Shaping a minibinder against a DinB family protein

A phenylalanine sits on a helix of the target, a DinB family protein from Cytophagales, in a site it shares with tyrosines, histidines and lysine-bearing loops. A 72-residue minibinder was edited against that site, with each round of replacements made on the running best and compared with it. All structures and binding outcomes here were computational estimates, and none was measured.

The target sequence was: MNTRLLLIIVFCIVGVSAHSQSNFAIEFGPVWQRAKTYTIKMAEAMPEKFYQYKPTKDAKTFEEELTHITNNIGFLQYYVTGVKANFLDGFKKTGKSKSETLSMLNKAFDAITQQIEKLQDKEAKHSVKFFAKNVAMTKKGIYYLIRDHLTHHRAQLVVYLRLKGIKPPRYVGW

The starting binder was: DAELARIRARLSRFSPAQLDRLRDAIEDFIDGDGPDDAVVNVSGDDDDPDGRLTYSELQLAGFALNQIERLQ

Predicted complex (target, then binder):
């Protein structure tokens, strides 16, 4: 096979896949990218020495809350993909450094970005059964739940920053 | 995949009350209220080891619940 012809064929296949974006990806992709940007900025704003800080004895630490967000992303995405994902593979379950925690977060966010980019509109509207009794959601509904859950816990972590005298980064919702 | 099948087999032996407690434990996990060491007991009797689920098993149990319900 001609090497230039092989490269053109590979390039065309990749090019066709890369040019086809669903309406879901157009709408939600920027939402997810802003969610990643703000979450990473917020996590970077907390000094290393406070990564195991918690406001009360029974609360999760700053790091443990970020780990919970990551575990939840892995759990919920299964209802879309049917594929187990453990974004903690290669990381400690608790007591992670700031560097390890940021790496874990980026891994999870990037995986969901790739899923969003590939999800076609017909599939995004597909209904799936959820773990809750008599509950079904669309696949795109699962991604909105992932974002809502992230927002819920991230907002709590902004308070952790304030309790340590750290000004939270400017909100990234637009 | 073998771990998911093992969890599904365990859950098929659960009573309706145990399955309801399992759903509550998964909701607590989503809320972030679950224990950090990720061991929960859904048996109602604290000494039943089959009712004890680790954090990793709790996730797999959520996946398995959908499959068990389809068999009814």
């Amino acid at each position: 096979m001609n090497t230039r012809l092989l490269l053109i064929i590979v390039f065309c296949i990749v090019g066709v896949s890369a040019h086809s974006q669903s309406n879901f990806a157009i709408e939600f992709g920027p939402v997810w990218q802003r969610a990643k940007t703000y979450t990473i900025k917020m996590a970077e704003a907390m000094p290393e020495k406070f990564y195991q800080y918690k406001p009360t004895k029974d609360a999760k630490t700053f790091e443990e809350e970020l780990t919970h967000i990551t575990n939840n992303i892995g759990f919920l995405q299964y209802y879309v993909t049917g594929v187990k994902a453990n974004f903690l593979d290669g990381f400690k379950k608790t007591g992670k450094s700031k560097s390890e925690t940021l790496s874990m977060l980026n891994k999870a966010f990037d995986a969901i970005t790739q899923q969003i980019e590939k999800l076609q509109d017909k599939e995004a509207k597909h209904s799936v059964k959820f773990f809750a009794k008599n509950v079904a959601m669309t696949k795109k509904g699962i991604y909105y739940l992932i974002r809502d859950h992230l927002t819920h816990h991230r907002a709590q972590l902004v308070v952790y920053l304030r309790l340590k005298g750290i000004k939270p980064p400017r909100y990234v919702g637009w | 995949d073998a771990e998911l099948a093992r969890i599904r087999a365990r859950l098929s032996r659960f009573s309706p009350a145990q399955l309801d407690r399992l759903r509550d434990a998964i909701e607590d996990f989503i809320d972030g209220d679950g224990p950090d060491d990720a061991v929960v007991n859904v048996s109602g009797d604290d000494d039943d080891p089959d009712g004890r689920l680790t954090y990793s098993e709790l996730q797999l149990a959520g996946f398995a619940l959908n499959q068990i319900e389809r068999l009814q």

In the starting model, the binder's second helix laid Ile26, Phe29 and Ile30 against the target's Phe75. The following loop reached the target's Lys60, while the third helix met the target's Tyr78, Tyr79 and Lys129. Replacements always refer to the binder.

In the first round, the predicted consequence of p.Phe29Glu was much weaker binding. Phe29 had rested against the target's His68, Asn71 and Phe75, with a backbone hydrogen bond to His68. With glutamate, the binder could not be placed reliably. A charged carboxylate was probably a poor substitute for a ring on that surface.

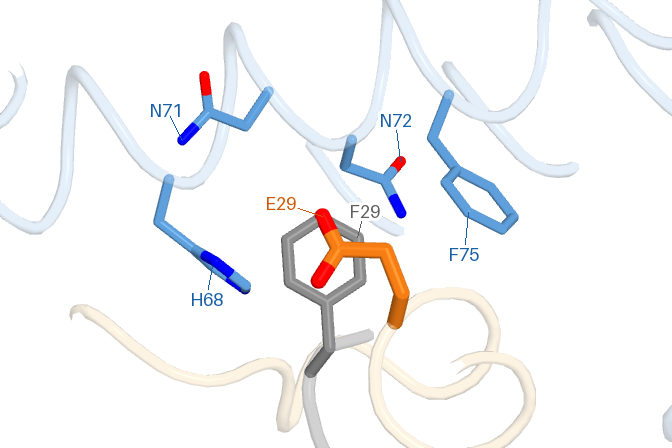
The p.Phe29Glu replacement beside target His68, Asn71, Asn72 and Phe75, with the old side chain gray, the new one orange and target residues blue. In every panel, a dashed line is a polar contact in that particular model; the text follows the consensus of the predictions, so the two can differ.

Introduced into the running best, p.Asp31Glu produced no real change in predicted binding. Both acids only grazed the target's His68 and His153 from this loop position, so the extra length apparently found nothing useful. The starting design stayed in place.

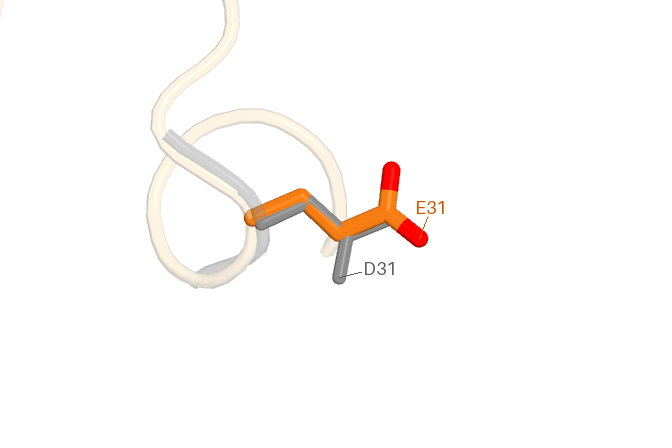
The p.Asp31Glu replacement, with no target residue near enough to be drawn.

When p.Ile30Val and p.Asp31Ser were applied together, contact with the target was expected to stay about the same. Valine still lay against the target's Phe75 and Phe131 and kept a backbone hydrogen bond to His149, while the one to His68 moved to Asn72. The backbones of binder Ser31 and Gly32 picked up target His153 and His68, respectively. This looked like a reshuffling without net benefit, and neither replacement was kept.

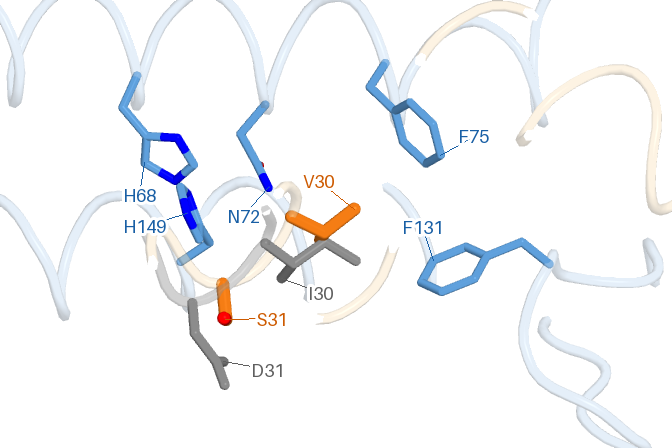
The p.Ile30Val and p.Asp31Ser replacements near target His68, Asn72, Phe75, Phe131 and His149.

When p.Tyr55Lys and p.Glu69Leu were introduced into the third helix, predicted binding was weakened. Tyr55 had made no lasting target contact, whereas Glu69 had formed a salt bridge with the target's Lys129, which leucine cannot do. That loss was a plausible cause, but the model gave no dependable pose, and the two replacements could not be separated.

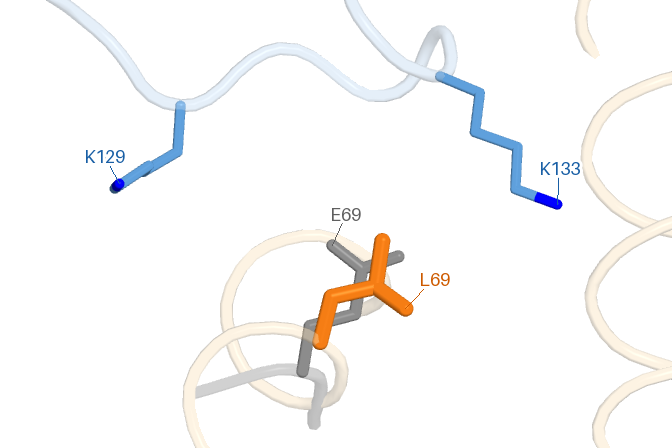
The p.Glu69Leu replacement near target Lys129 and Lys133.

For p.Gly32Asn paired with p.Glu69Leu, the computed consequence was weaker binding, again with an uncertain pose. Gly32, in the binder's loop, had only brushed the target's Lys60, His68 and His153. Asparagine might have restricted the loop, although the missing acid at position 69 could explain both this round and the previous one.

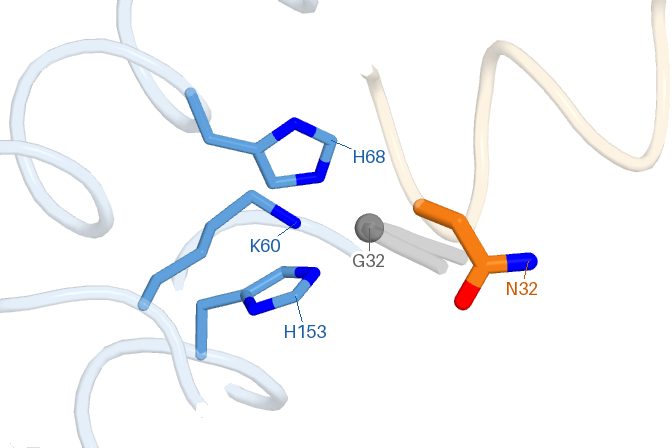
The p.Gly32Asn replacement near target Lys60, His68 and His153.

Made together, p.Phe29Trp and p.Phe63Met produced a gain in predicted binding, and both entered the running best. Tryptophan kept the packing against the target's His68, Asn71 and Phe75 and extended it to Asn72, though the backbone hydrogen bond went. Phe63, in the third helix, had touched target Phe75, Tyr78 and Tyr79, while methionine touched Tyr78 and Lys84. Binder Gln59 and Asn66 also lost their packing. The broader indole ring may have outweighed those losses, but this round alone could not assign credit.

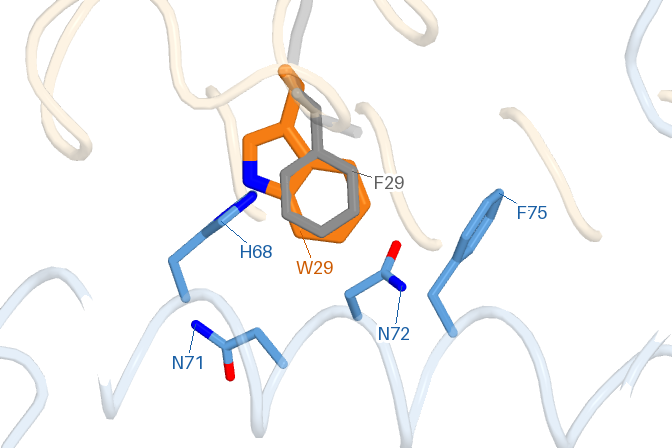
The p.Phe29Trp replacement among target His68, Asn71, Asn72 and Phe75.

When p.Asp20Tyr and p.Met63Phe were applied, contact with the target was predicted to weaken sharply. Asp20, in the second helix, had by then formed a salt bridge with the target's Lys133, and Met63 had lain against Tyr78 and Lys84. No trustworthy pose remained. Removing the charge could have been responsible, as could restoring a rigid ring in the Trp29 background.

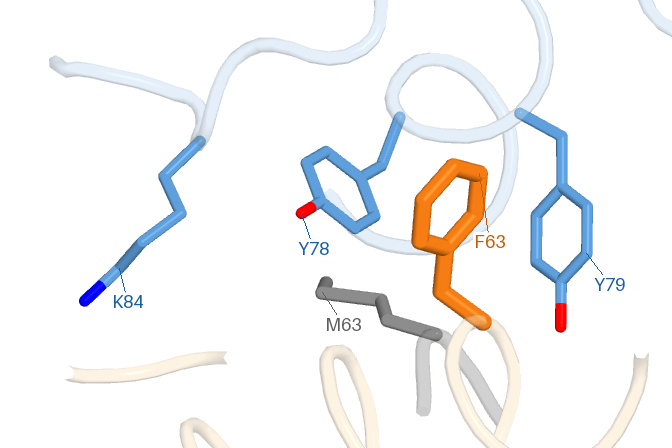
The p.Met63Phe replacement near target Tyr78, Tyr79 and Lys84.

When p.Trp29Phe was introduced alone, modelled binding was weakened. The smaller ring still met the target's Asn71, Asn72 and Phe75 but lost His68, which binder Asp36 took up instead. The target's Lys84 exchanged binder Asp1 for Glu3 as its salt-bridge partner and lost touch with Met63. This reversal showed that tryptophan itself helped alongside Met63, probably by spanning more of the surface, and it stayed.

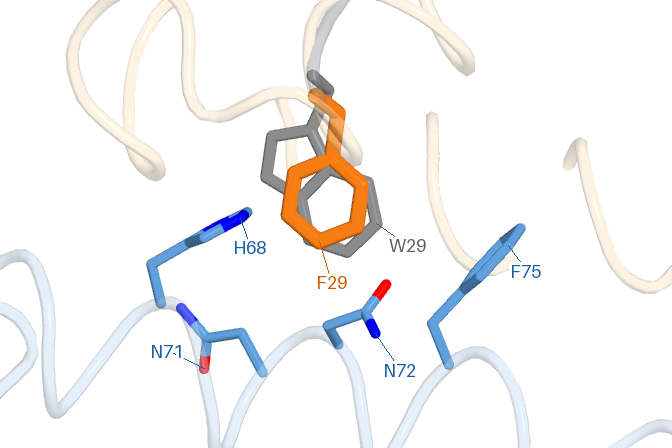
The p.Trp29Phe replacement beside target His68, Asn71, Asn72 and Phe75.

The predicted consequence of p.Ile30Phe with p.Asp36Glu was stronger binding, and the pair was carried forward. In the running best, Ile30 had packed only against the target's Phe131. Phenylalanine also reached Asn72, Phe75, Leu76 and His149, and added His153 to the existing backbone hydrogen bonds with His68 and His149. It seemed to fill a largely hydrophobic hollow that isoleucine had left partly empty.

In the loop, Asp36 had formed a salt bridge with the target's Lys60. The longer glutamate instead lay against Glu64 and His68 and hydrogen-bonded to His68 and Asn71. Binder Trp29 also gained a hydrogen bond to target His68, Gly34 paired its backbone with that of target Asp58, and Asn66 met target Tyr78. Either replacement, or both, could have driven the gain.

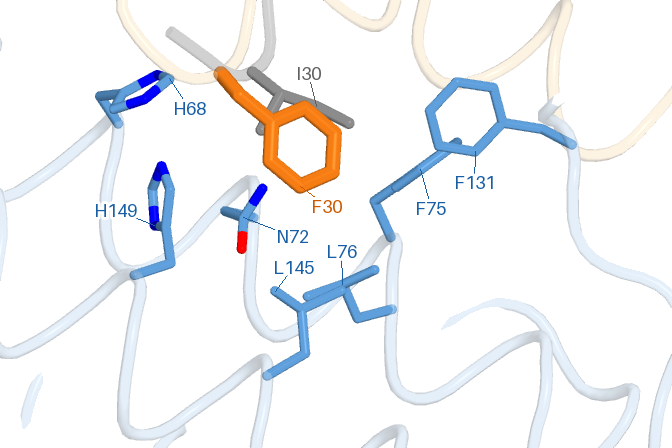
The p.Ile30Phe replacement among target His68, Asn72, Phe75, Leu76, Phe131, Leu145 and His149.

Introduced into the second helix of the running best, p.Arg23Tyr produced a loss in predicted binding. Arginine had stretched along the target's Phe131, Ala132 and Lys133 and hydrogen-bonded to the Phe131 backbone. Tyrosine touched only Lys133, suggesting that this target loop suited a long, flexible hydrogen-bond donor better than a stiff ring.

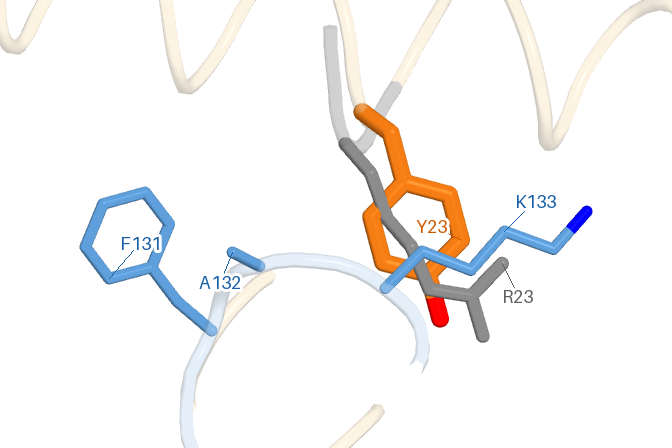
The p.Arg23Tyr replacement beside target Phe131, Ala132 and Lys133.

When p.Trp29Tyr was applied, contact with the target was expected to weaken greatly. Tryptophan's hydrogen bond to the target's His68 and its packing across His68, Asn71, Asn72 and Phe75 gave way to glancing contact with His68 and Asn71. Being aromatic was evidently not enough. Tyrosine lacks the indole's breadth, and its hydroxyl may have fitted poorly there.

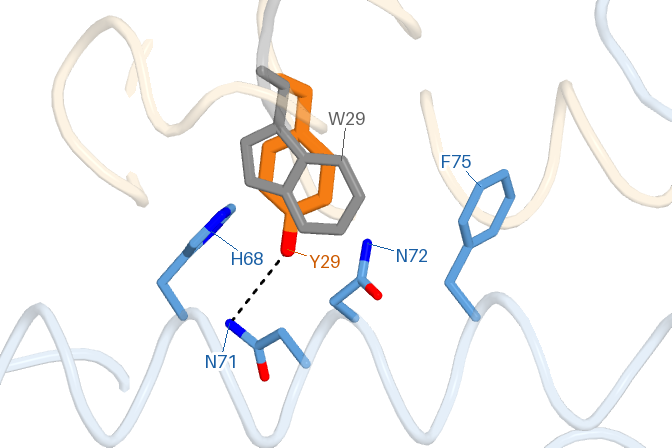
The p.Trp29Tyr replacement near target His68, Asn71, Asn72 and Phe75.

When p.Gln59Asn was introduced into the third helix, predicted binding was weakened. Glutamine had rested on the target's Asn71 and Phe75. Asparagine kept Phe75 and hydrogen-bonded to the Asn71 backbone, but binder Gly34 lost target Asp58 and binder Glu36 lost target His68. The shorter side chain may have shifted the binder enough to loosen its loop.

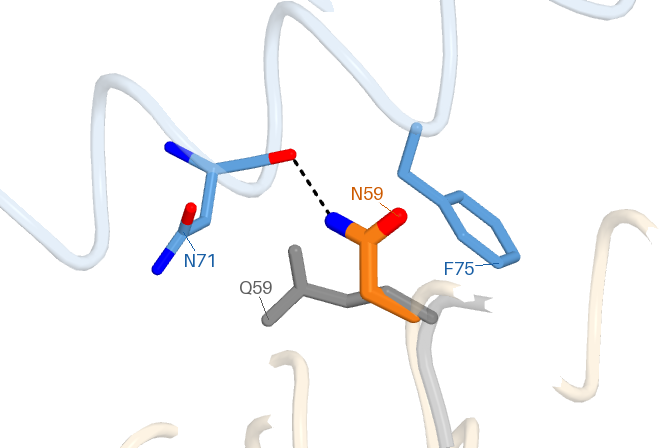
The p.Gln59Asn replacement beside target Asn71 and Phe75.

Combining p.Glu3Lys with p.Glu69Met led to much weaker computed binding. Position 3, in the first helix, had no persistent target contact with either residue. Methionine gave up the salt bridge to the target's Lys129 and merely skimmed Lys129 and Phe130. Every variant that removed Glu69 had now fared worse, which pointed to its charge, although each also carried another replacement.

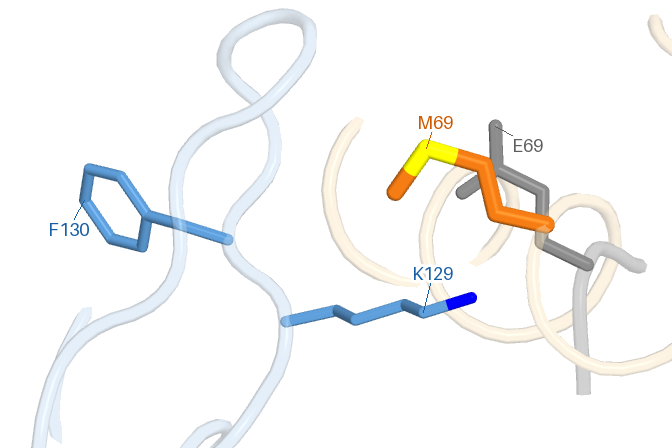
The p.Glu69Met replacement near target Lys129 and Phe130.

Introduced into the third helix, p.Arg70Glu produced a gain in predicted binding and joined the running best. Arginine had hydrogen-bonded to the target's Tyr78, whereas glutamate made no stable target contact. Elsewhere, binder Glu3 gained a salt bridge to target Lys84, and binder Glu36 gained packing on target Lys60 and a backbone hydrogen bond to Glu64. Binder Leu60 and Met63 lost target Lys84, and binder Asn66 lost Tyr78. These exchanges did not clearly explain the result, though a more negative binder might have suited the site's lysines.

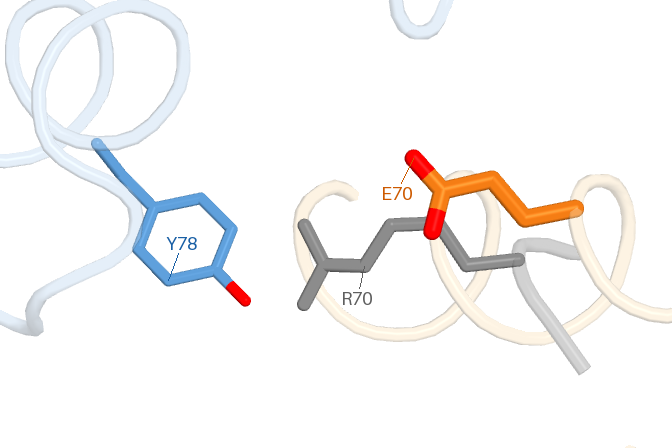
The p.Arg70Glu replacement near target Tyr78.

When p.Asp1Glu was applied, contact with the target was predicted to fall steeply. The terminal aspartate had lain against the target's Lys84 in a salt bridge, and glutamate held no steady contact despite having the same charge. Binder Leu60 regained Lys84, but binder Asp31 lost target His152 and Gly34 lost target Asp58. Side-chain length seemed to matter, although the local contacts hardly explained so large a drop.

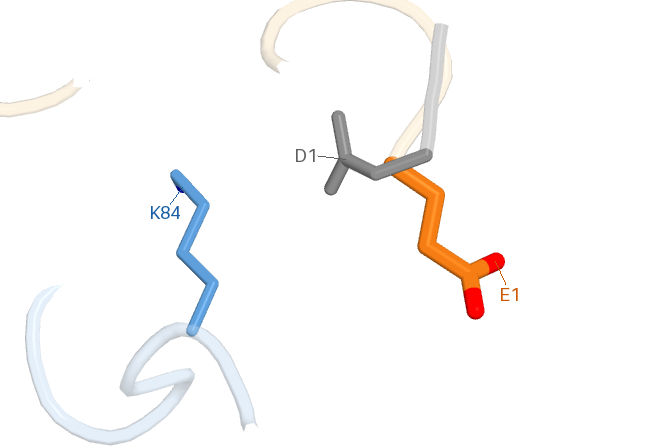
The p.Asp1Glu replacement near target Lys84.

When p.Phe30Ile and p.Glu36Arg were introduced into the running best, modelled binding was greatly weakened. Isoleucine kept the target's Phe75 and Phe131 but gave up packing on Asn72, Leu76 and His149, along with the backbone bond to His153. Arginine formed a salt bridge with target Glu64, yet lost the hydrogen bonds to His68 and Asn71 and came close to the like-charged target Lys54. Binder Trp29 lost its hydrogen bond to target His68, and Asp31 lost target His152. An emptier hollow and charge repulsion could each have contributed.

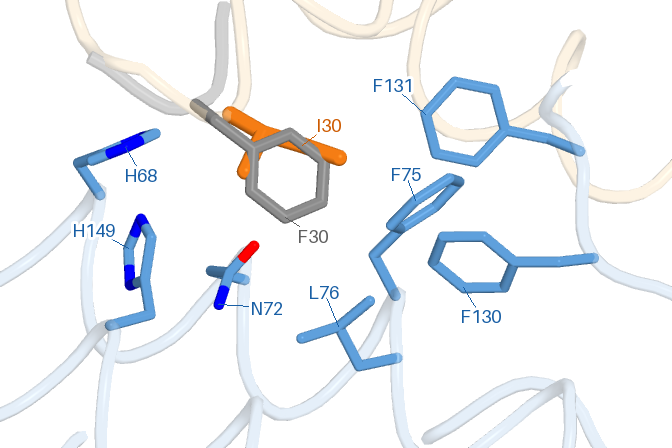
The p.Phe30Ile replacement among target His68, Asn72, Phe75, Leu76, Phe130, Phe131 and His149.

The predicted consequence of p.Gly62Phe was far weaker binding. Glycine, in the third helix, had made a backbone hydrogen bond to the target's Tyr79. Phenylalanine replaced it with packing on Phe75, Tyr79 and Phe131, and binder Arg23 and Met63 gained packing too. However, binder Glu3 lost target Lys84 and binder Asp31 lost target His152. The ring may have wedged into a space too tight for it and disturbed those polar contacts.

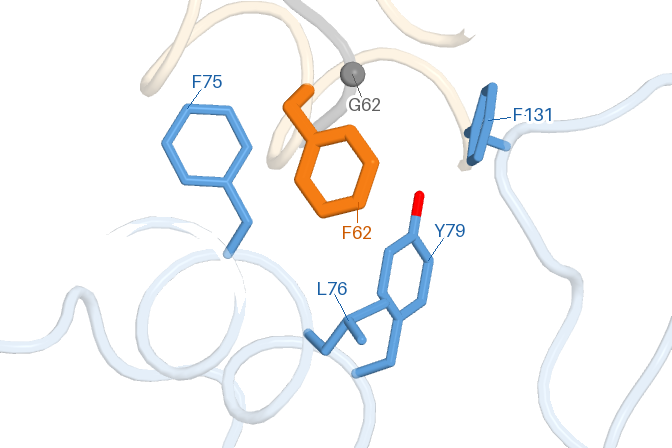
The p.Gly62Phe replacement among target Phe75, Leu76, Tyr79 and Phe131.

The best design overall carried p.Phe29Trp, p.Ile30Phe, p.Asp36Glu, p.Phe63Met and p.Arg70Glu. It was predicted to bind far better than the start, with a confidently modelled interface.

Its sequence was: DAELARIRARLSRFSPAQLDRLRDAIEDWFDGDGPEDAVVNVSGDDDDPDGRLTYSELQLAGMALNQIEELQ

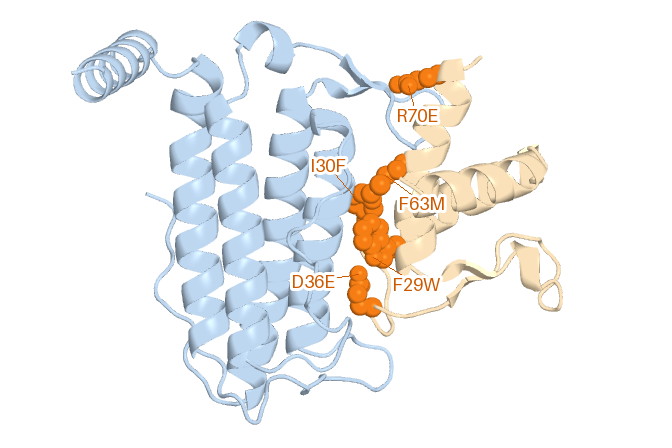
The whole final complex, with the target pale blue, the binder pale orange and the side chains that differ from the start as orange spheres.

At the centre of this site, the predictions favored large rings from the binder's second helix. Tryptophan at position 29, spanning the target's His68 to Phe75, beat both phenylalanine and tyrosine. Phenylalanine at 30 filled the space beside target Leu76, Phe131 and His149, with Glu36, never tested apart from it, bonding to target His68 and Asn71. Around that core, the favored binder kept a long donor at 23 for the target's Phe131 backbone, glutamine at 59 and methionine at 63 against target Phe75, and glycine at 62 beside target Tyr79.

At the rim, the predictions favored binder acids facing target lysines: Asp1 and Glu3 at Lys84, Asp20 at Lys133 and Glu69 at Lys129. They also preferred glutamate to arginine at 70. They argued against a charge at 29, a ring at 23 or 62, and changes of length at 1 or 59, and, less directly, against a positive residue at 36 or stripping the rim acids.